Designing a nanobody against a TIGR04076 family protein

The target is a TIGR04076 family protein from the Terrabacteria group: MPSKSGSRSKDREFARDEGEPVSEEMQLYDLRVTVDRIEGRSVCGMAPGDCFELTNSNEIRLPEGKHFCLYALQAVLPLLPAKQRELADSDWMAQDAEVACPDPDERLIMRVERTRKVTLRTDDLT

The starting nanobody, numbered sequentially along its chain: QVQLVESGGGLVQPGRSLRLSCAASGYTDSIQWMAWYRQAPGKQRELVASILSGGYTNYADSVKGRFTISRDNGKNTVYLQMNSLKPEDTAVYYCNVNGRDYWGQGTQVTVSS

Modelled complex:
Amino acid sequence: MPSKSGSRSKDREFARDEGEPVSEEMQLYDLRVTVDRIEGRSVCGMAPGDCFELTNSNEIRLPEGKHFCLYALQAVLPLLPAKQRELADSDWMAQDAEVACPDPDERLIMRVERTRKVTLRTDDLT
Amino acid sequence: QVQLVESGGGLVQPGRSLRLSCAASGYTDSIQWMAWYRQAPGKQRELVASILSGGYTNYADSVKGRFTISRDNGKNTVYLQMNSLKPEDTAVYYCNVNGRDYWGQGTQVTVSS
Repeated sequence: MPSKSGSRSKDREFARDEGEPVSEEMQLYDLRVTVDRIEGRSVCGMAPGDCFELTNSNEIRLPEGKHFCLYALQAVLPLLPAKQRELADSDWMAQDAEVACPDPDERLIMRVERTRKVTLRTDDLT
Repeated sequence: QVQLVESGGGLVQPGRSLRLSCAASGYTDSIQWMAWYRQAPGKQRELVASILSGGYTNYADSVKGRFTISRDNGKNTVYLQMNSLKPEDTAVYYCNVNGRDYWGQGTQVTVSS
């Protein structure tokens, strides 16, 4: 006896709804944010060379035993998703990015650099 | 275990050039930031130039256009090419890695007529 979910089986076999097909791949850059210089007085315990990485879209990684100042981090965060994407050369976000910590007396300057290109499956991210 | 060995200093006449080298060893972490400092007698140690692993550089205003910092990431070595040397450049030159409070013996640069 044929299934009574004929059109719905066809929907399940072809569409879905909830069982969506494997999504396409996407490419992102991993990033490194590094303290480049401290031109004032710093109280956050960081030094030039201190860094964190953003990998695989969403993973913030620190070297073992290191910290990164929360306020320095928040200052750079808004740039990171865009910097992970391929940008047209005419896009101002494609330029070098120096980012200052919010404390103007500290003058802690960070630089955002692309490190490697990664290929991810969109389905693994959503 | 961390070692910094500076070399390449010497006595030169004004207007001449020197190239400094510094080899860093004993590091388990990646070296993101390398730099040259200098210290003249009676003065504080000052930053001369710095370089990130990705190649971005900074220079003190007093050396811009005359000095060039570079690095070889495979050897954990940083260089300072010093052109058009002036008596004011006379100092002991030290390298530094990742802003840590580890220093080598330094290398003396003396510029005199």

All structures and outcomes here are computed predictions that have not been tested by experiment.

1. Is it correct to say that Tyr56Leu outperforms the starting design? No, it is predicted to bind far worse, with no reliable pose. The binder's Tyr56, in CDR2, lies against the target's Asp36 and Arg111 and hydrogen-bonds to Glu98 and Arg111. Leucine cannot make those side-chain bonds, which may matter in this setting.

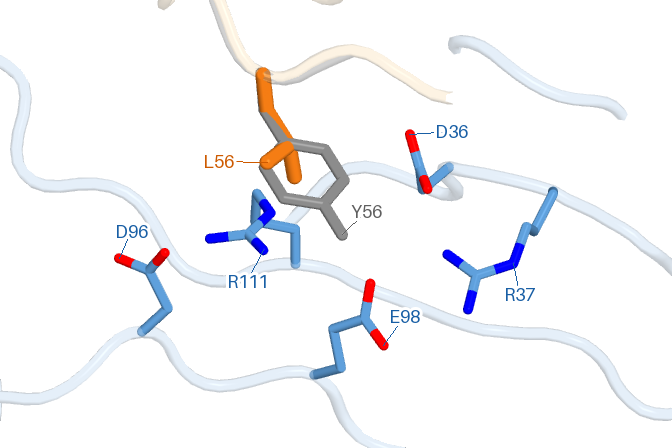
Tyr56Leu overlaid on the earlier pose near the target's Asp36, Glu98 and Arg111, with the old side chain gray, the new one orange and target residues blue. Throughout, dashed lines are the polar contacts of just the one model drawn; only those that persist from model to model count as bonds in the text.

2. Would Leu52Tyr with Tyr56Ala bind better or worse than the starting design? Far worse, by prediction, and again without a dependable pose. The binder's Leu52 rests on the target's Thr34 and Arg111. A bulkier ring there might crowd the surface, while alanine gives up Tyr56's ring and hydroxyl; either could be responsible.

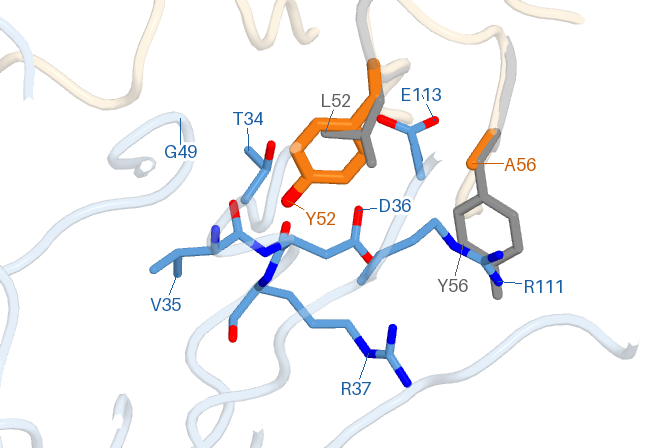
Leu52Tyr and Tyr56Ala overlaid on the earlier pose near the target's Thr34, Asp36 and Arg111.

3. Suppose we claim that Ser30Phe with Gly99Ser beats the starting design. Do you agree? Yes, predicted binding improves, and the pair is carried forward. In CDR1, Ser30 had no lasting contact, whereas Phe30 lies against the target's Arg32. In CDR3, Gly99 only grazed the target's Ala47 and Pro48, whereas Ser99 rests on Pro48 and hydrogen-bonds to its backbone. Together these gains seem to outweigh the binder's Gln32 losing hold of the target's Arg32 and Gly49.

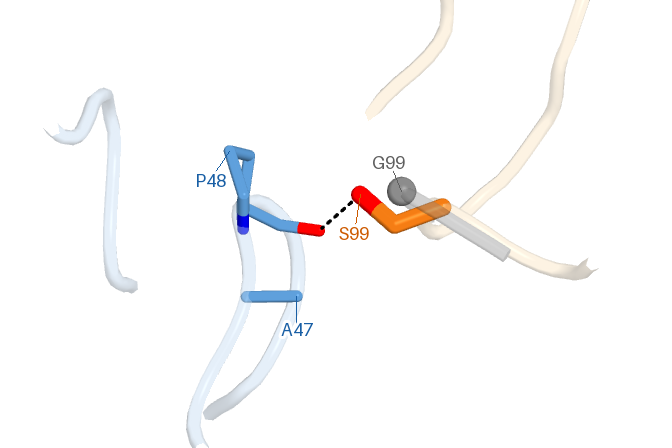
Gly99Ser beside the target's Ala47 and Pro48.

4. Does Phe30Glu with Asn58Glu outperform the best design so far? No, it is expected to do far worse, and no convincing pose emerges. The ring against the target's Arg32 is gone. The binder's Asn58 had touched the target's Arg37 and hydrogen-bonded to Asp36, an acid that glutamate might repel.

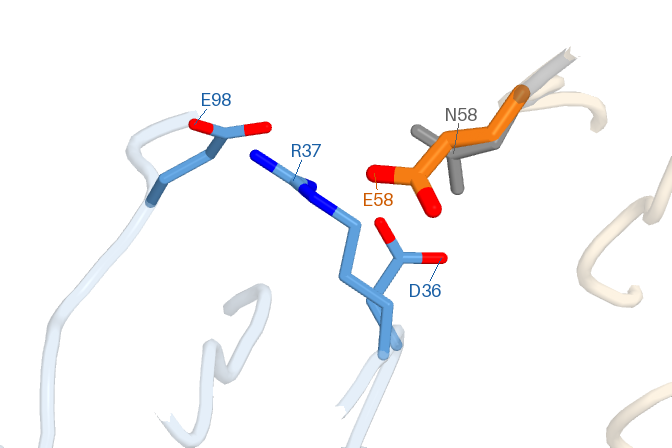
Asn58Glu overlaid on the earlier pose near the target's Asp36, Arg37 and Glu98.

5. Would Gln32Ala in the binder's CDR1 help or hurt? It helps predicted binding, and we keep it. Glutamine was touching only the target's Cys51. Alanine sits against the target's Gly49 instead, and the binder's Leu52 gains contact with Glu113. A small side chain probably lets the surfaces settle closer.

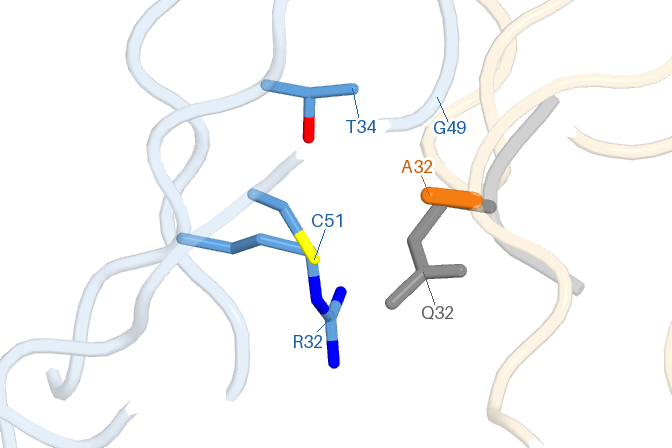
Gln32Ala near the target's Arg32, Gly49 and Cys51.

6. Would you accept the claim that Gly54Asp improves on the best design so far? You should not: it is modelled as far worse. This CDR2 position keeps its backbone hydrogen bond to the target's Glu113, but now puts a negative charge beside that acid. The binder's Ser53 gains a bond to Glu113 while Leu52 loses contact with it. Repulsion, or the loss of glycine's flexibility, is a likely cost.

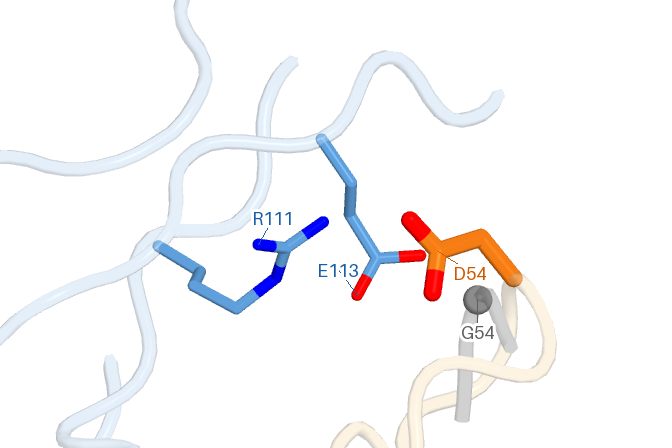
Gly54Asp beside the target's Arg111 and Glu113.

7. Is it fair to say that Ser50Asn with Tyr56Leu outperforms the best design so far? Yes, it is predicted to bind better, and both substitutions stay. Ser50 had no stable contact; Asn50 hydrogen-bonds to the target's Asp36, backbone included, while the binder's Asn58 lets go of that residue. Leu56 trades tyrosine's contacts with Asp36 and Glu98 for the target's Asp96 and Glu113, still touching Arg111. The backbones of the binder's Gly55 and Thr57 now bond to Glu113 and Arg111 respectively. Leucine fared badly in design 1, so its value apparently depends on its surroundings, perhaps on Asn50.

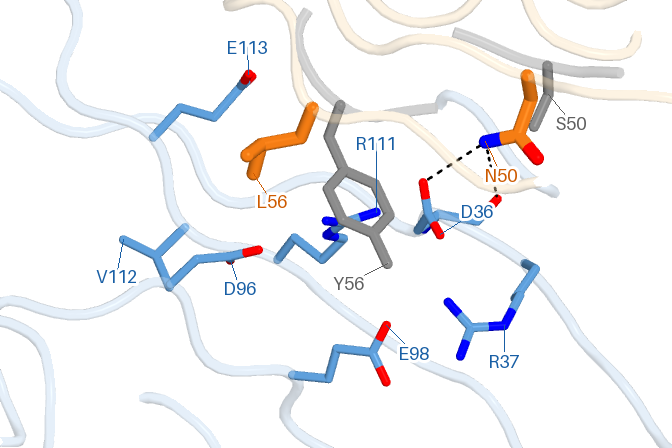
Ser50Asn and Tyr56Leu near the target's Asp36, Asp96, Arg111 and Glu113.

8. Would Ala32Asp with Ser99Met bind better or worse than the best design so far? Far worse in the prediction, and the pose changes. The binder's Asp32 leaves the target's Gly49 and forms a salt bridge with Arg32, but also nears the acidic Glu53. Met99 leaves Pro48 for a target patch including Phe52 and Leu62. Larger side chains may simply not fit the original arrangement.

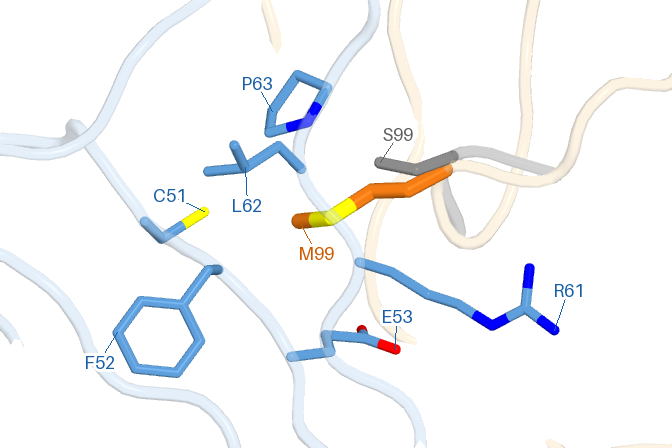
Ser99Met near the target's Cys51, Phe52, Leu62 and Pro63, with the old binder overlaid on the new pose.

9. Someone claims that Thr28Ser makes a better binder. Do you agree? No, predicted binding is about equal, so threonine stays. Neither side chain at this CDR1 position keeps contact with the target, so removing a methyl group probably changes little.

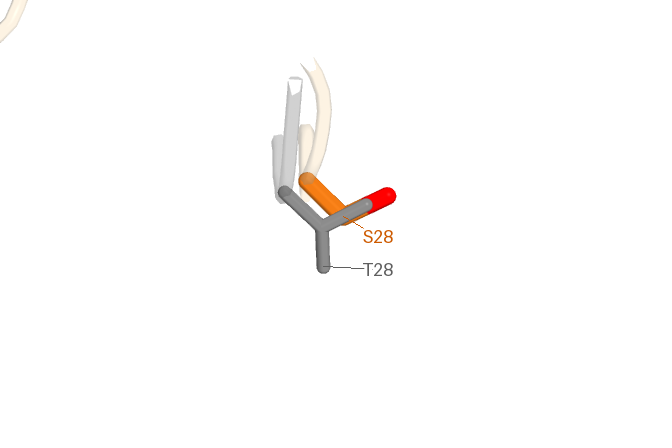
Thr28Ser, with no target residue close enough to be drawn.

10. Does Trp33Leu with Ser53Trp outperform the best design so far? No, it is computed to be far worse. Leu33 still touches the target's Pro48 and Gly49, but loses tryptophan's packing against Asp36 and its hydrogen bond to that backbone. Trp53 gives up serine's bond to the target's Arg32 and leans on Thr115. Either lost bond could matter.

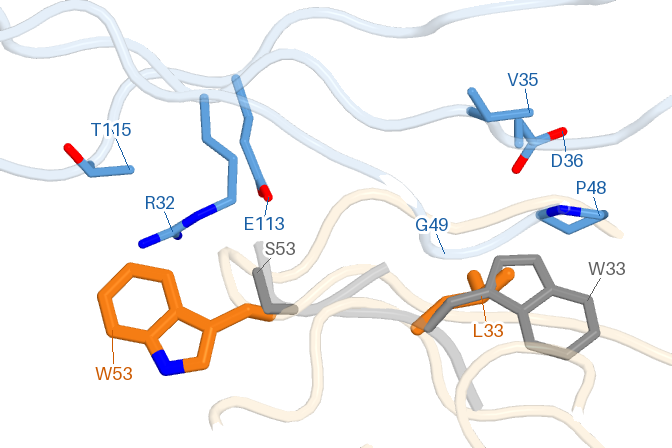
Trp33Leu and Ser53Trp near the target's Arg32, Asp36, Pro48 and Thr115.

11. Would restoring two original residues, through Phe30Ser and Leu56Tyr, help or hurt? It hurts predicted binding greatly. Ser30 hydrogen-bonds to the target's Arg32 where the ring had rested, and Tyr56 touches only Arg111. Although the binder's Ser53 gains a bond to Glu113, its Gly55 and Thr57 lose their backbone bonds and Ala32 leaves Gly49, suggesting that both loops sit less snugly.

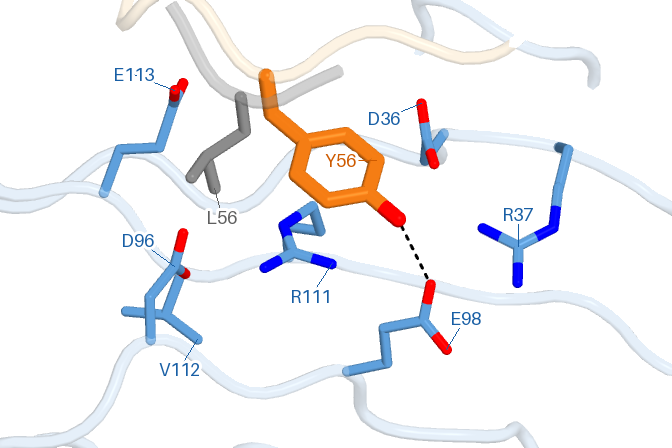
Leu56Tyr near the target's Asp96, Arg111 and Glu113.

12. Take the claim that Leu52Met with Ser99Arg beats the best design so far. Does it hold? No, the prediction is far worse, with no trustworthy pose. Leu52 had fitted against the target's Thr34, Arg111 and Glu113, and Ser99 had bonded to Pro48's backbone. Longer, more flexible side chains might disturb either site.

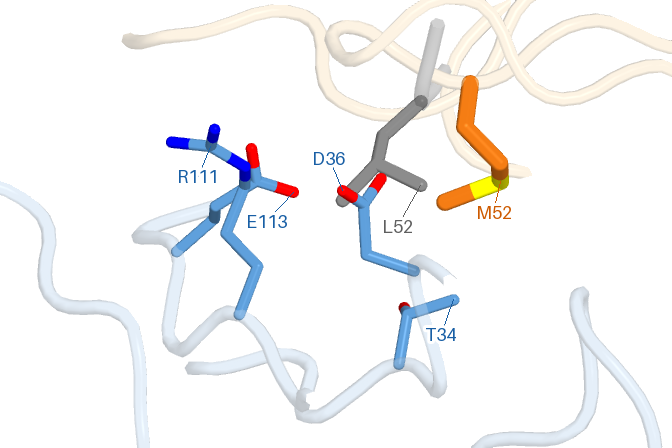
Leu52Met near the target's Thr34, Arg111 and Glu113.

13. Is it correct that Ala32Ser with Leu52Val outperforms the best design so far? No, it is expected to bind worse. The binder's Ser32 swaps packing against the target's Gly49 for a hydrogen bond to its backbone, and Ser53 gains one to Glu113. The shorter Val52 keeps Thr34 and Glu113 but misses Arg111. The new bonds may not repay the lost packing.

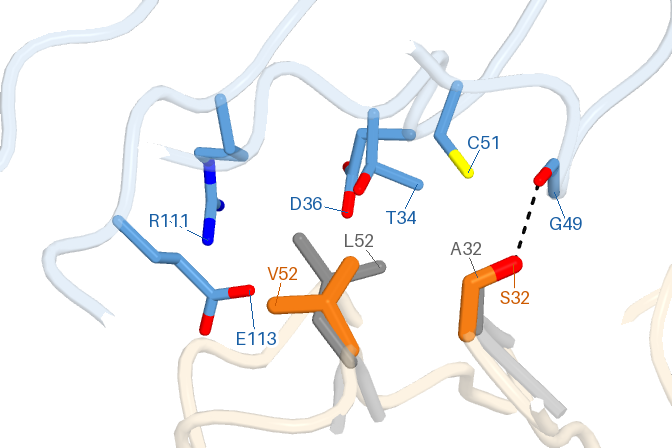
Ala32Ser and Leu52Val near the target's Thr34, Gly49, Arg111 and Glu113.

14. Would Leu56Tyr alone bind better or worse than the best design so far? Worse, according to the prediction. Tyrosine touches the same target residues, Asp96, Arg111 and Glu113, and even hydrogen-bonds to Asp96. Yet the binder's Gly55 and Thr57 lose their backbone bonds, and Asn50 its bond to Asp36's backbone, so the ring may hold CDR2 away. The larger drop in design 11 suggests that Phe30 contributes too.

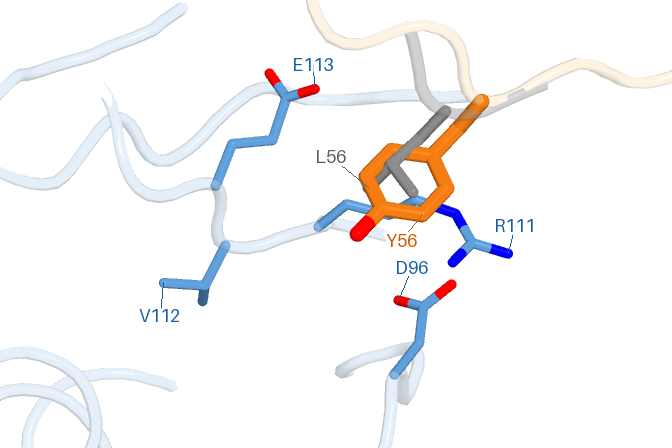
Leu56Tyr beside the target's Asp96, Arg111, Val112 and Glu113.

15. Would you agree that Asn50Lys with Ser99Glu makes a better binder? The prediction disagrees: it is far worse, with no credible pose. Lysine might seem suited to the target's Asp36, but is unlikely to reproduce asparagine's paired hydrogen bonds. Glutamate, meanwhile, lacks the hydroxyl that serine can offer Pro48's backbone.

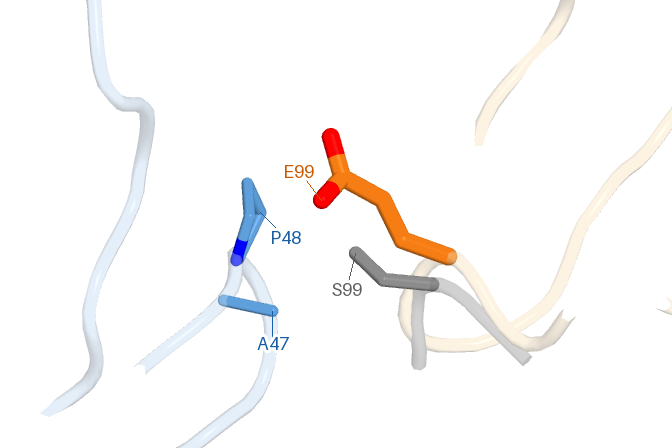
Ser99Glu overlaid on the earlier pose beside the target's Ala47 and Pro48.

16. Does Asn50Tyr with Asn58Lys outperform the best design so far? No, it is modelled as far worse, and its placement is uncertain. Tyrosine may be too large for Asn50's place against the target's Asp36, and lysine would bring positive charge to where Asn58 touches the target's Arg37. We cannot separate the two effects.

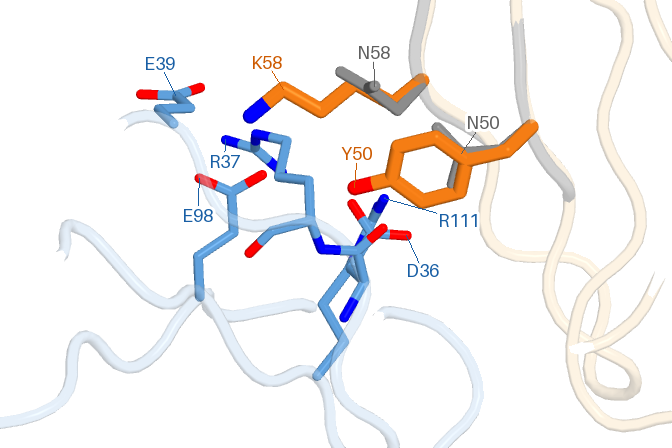
Asn50Tyr and Asn58Lys overlaid on the earlier pose near the target's Asp36, Arg37 and Glu39.

17. Would Leu56Met with Ser99Arg help or hurt? It hurts predicted binding. Met56 keeps leucine's contacts and adds a backbone bond to the target's Glu113. Arg99 still touches Pro48 but loses the hydrogen bond, and the binder's Arg100 now lies near the target's similarly charged Lys66. The contacts hint that the trouble lies in CDR3, though neither substitution is tested alone.

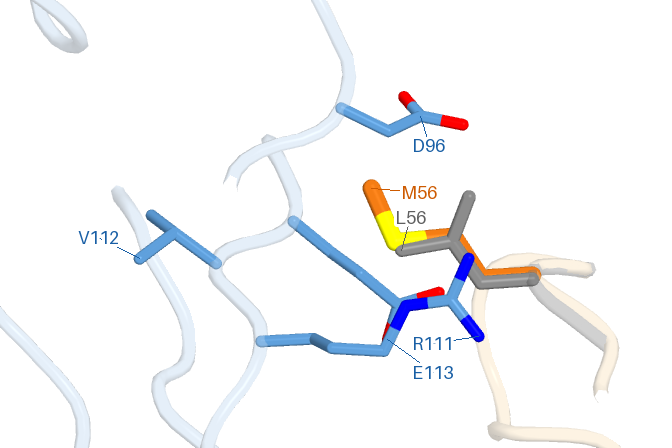
Leu56Met beside the target's Asp96, Arg111 and Glu113.

18. Consider the claim that Leu56Asp improves on the best design so far. Is it true? No, predicted binding is far worse. Aspartate gains a salt bridge with the target's Arg111 and a backbone bond to Glu113, but sits close to two acids, Asp96 and Glu113. The binder's Arg100 also approaches the target's Lys66. Repulsion probably outweighs the one favorable charge pair.

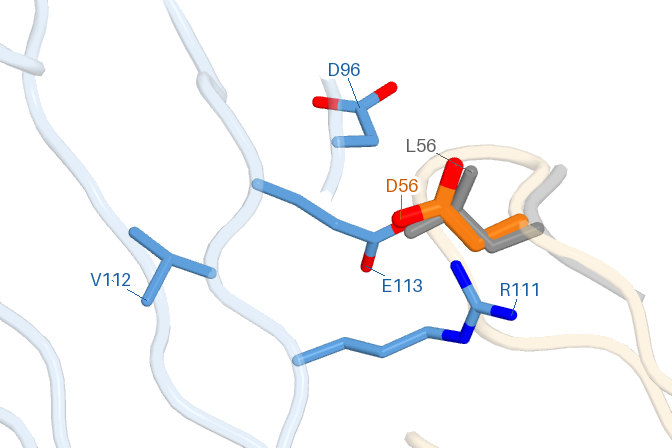
Leu56Asp beside the target's Asp96, Arg111 and Glu113.

The best overall is design 7, which carries Ser30Phe, Gln32Ala, Ser50Asn, Tyr56Leu and Gly99Ser. It has a confidently modelled interface and is predicted to bind far better than the starting design: QVQLVESGGGLVQPGRSLRLSCAASGYTDFIAWMAWYRQAPGKQRELVANILSGGLTNYADSVKGRFTISRDNGKNTVYLQMNSLKPEDTAVYYCNVNSRDYWGQGTQVTVSS

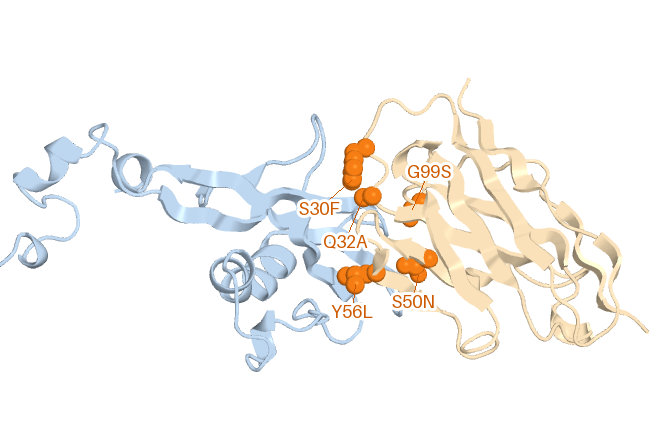
The whole final complex, with the target pale blue, the binder pale orange and side chains that differ from the start as orange spheres.

So what does this target want from a binder? The predictions favor a CDR2 lying close along the target's strands. Asn50 bonds to the target's Asp36, Ser53 bonds to Arg32, and Asn58 touches Arg37. Leucines at 52 and 56 cover Arg111 and Glu113, where the backbones of the binder's Gly54, Gly55 and Thr57 make hydrogen bonds. Leucine's advantage at 56 appears only alongside the other retained substitutions.

In CDR1, the predictions favor an aromatic residue at 30 against the target's Arg32, a small alanine at 32 against Gly49, and Trp33 spanning Asp36, Pro48 and Gly49. In CDR3, they favor a small hydrogen-bond donor at 99 for Pro48's backbone.

They argue against acidic residues at binder positions 54 and 56, near the target's Glu113. They also discourage long or bulky replacements at 50, 52, 53 and 99, although these were tried only in pairs. Above all, they favor preserving the close fit of the loops over adding a lone hydrogen bond or salt bridge.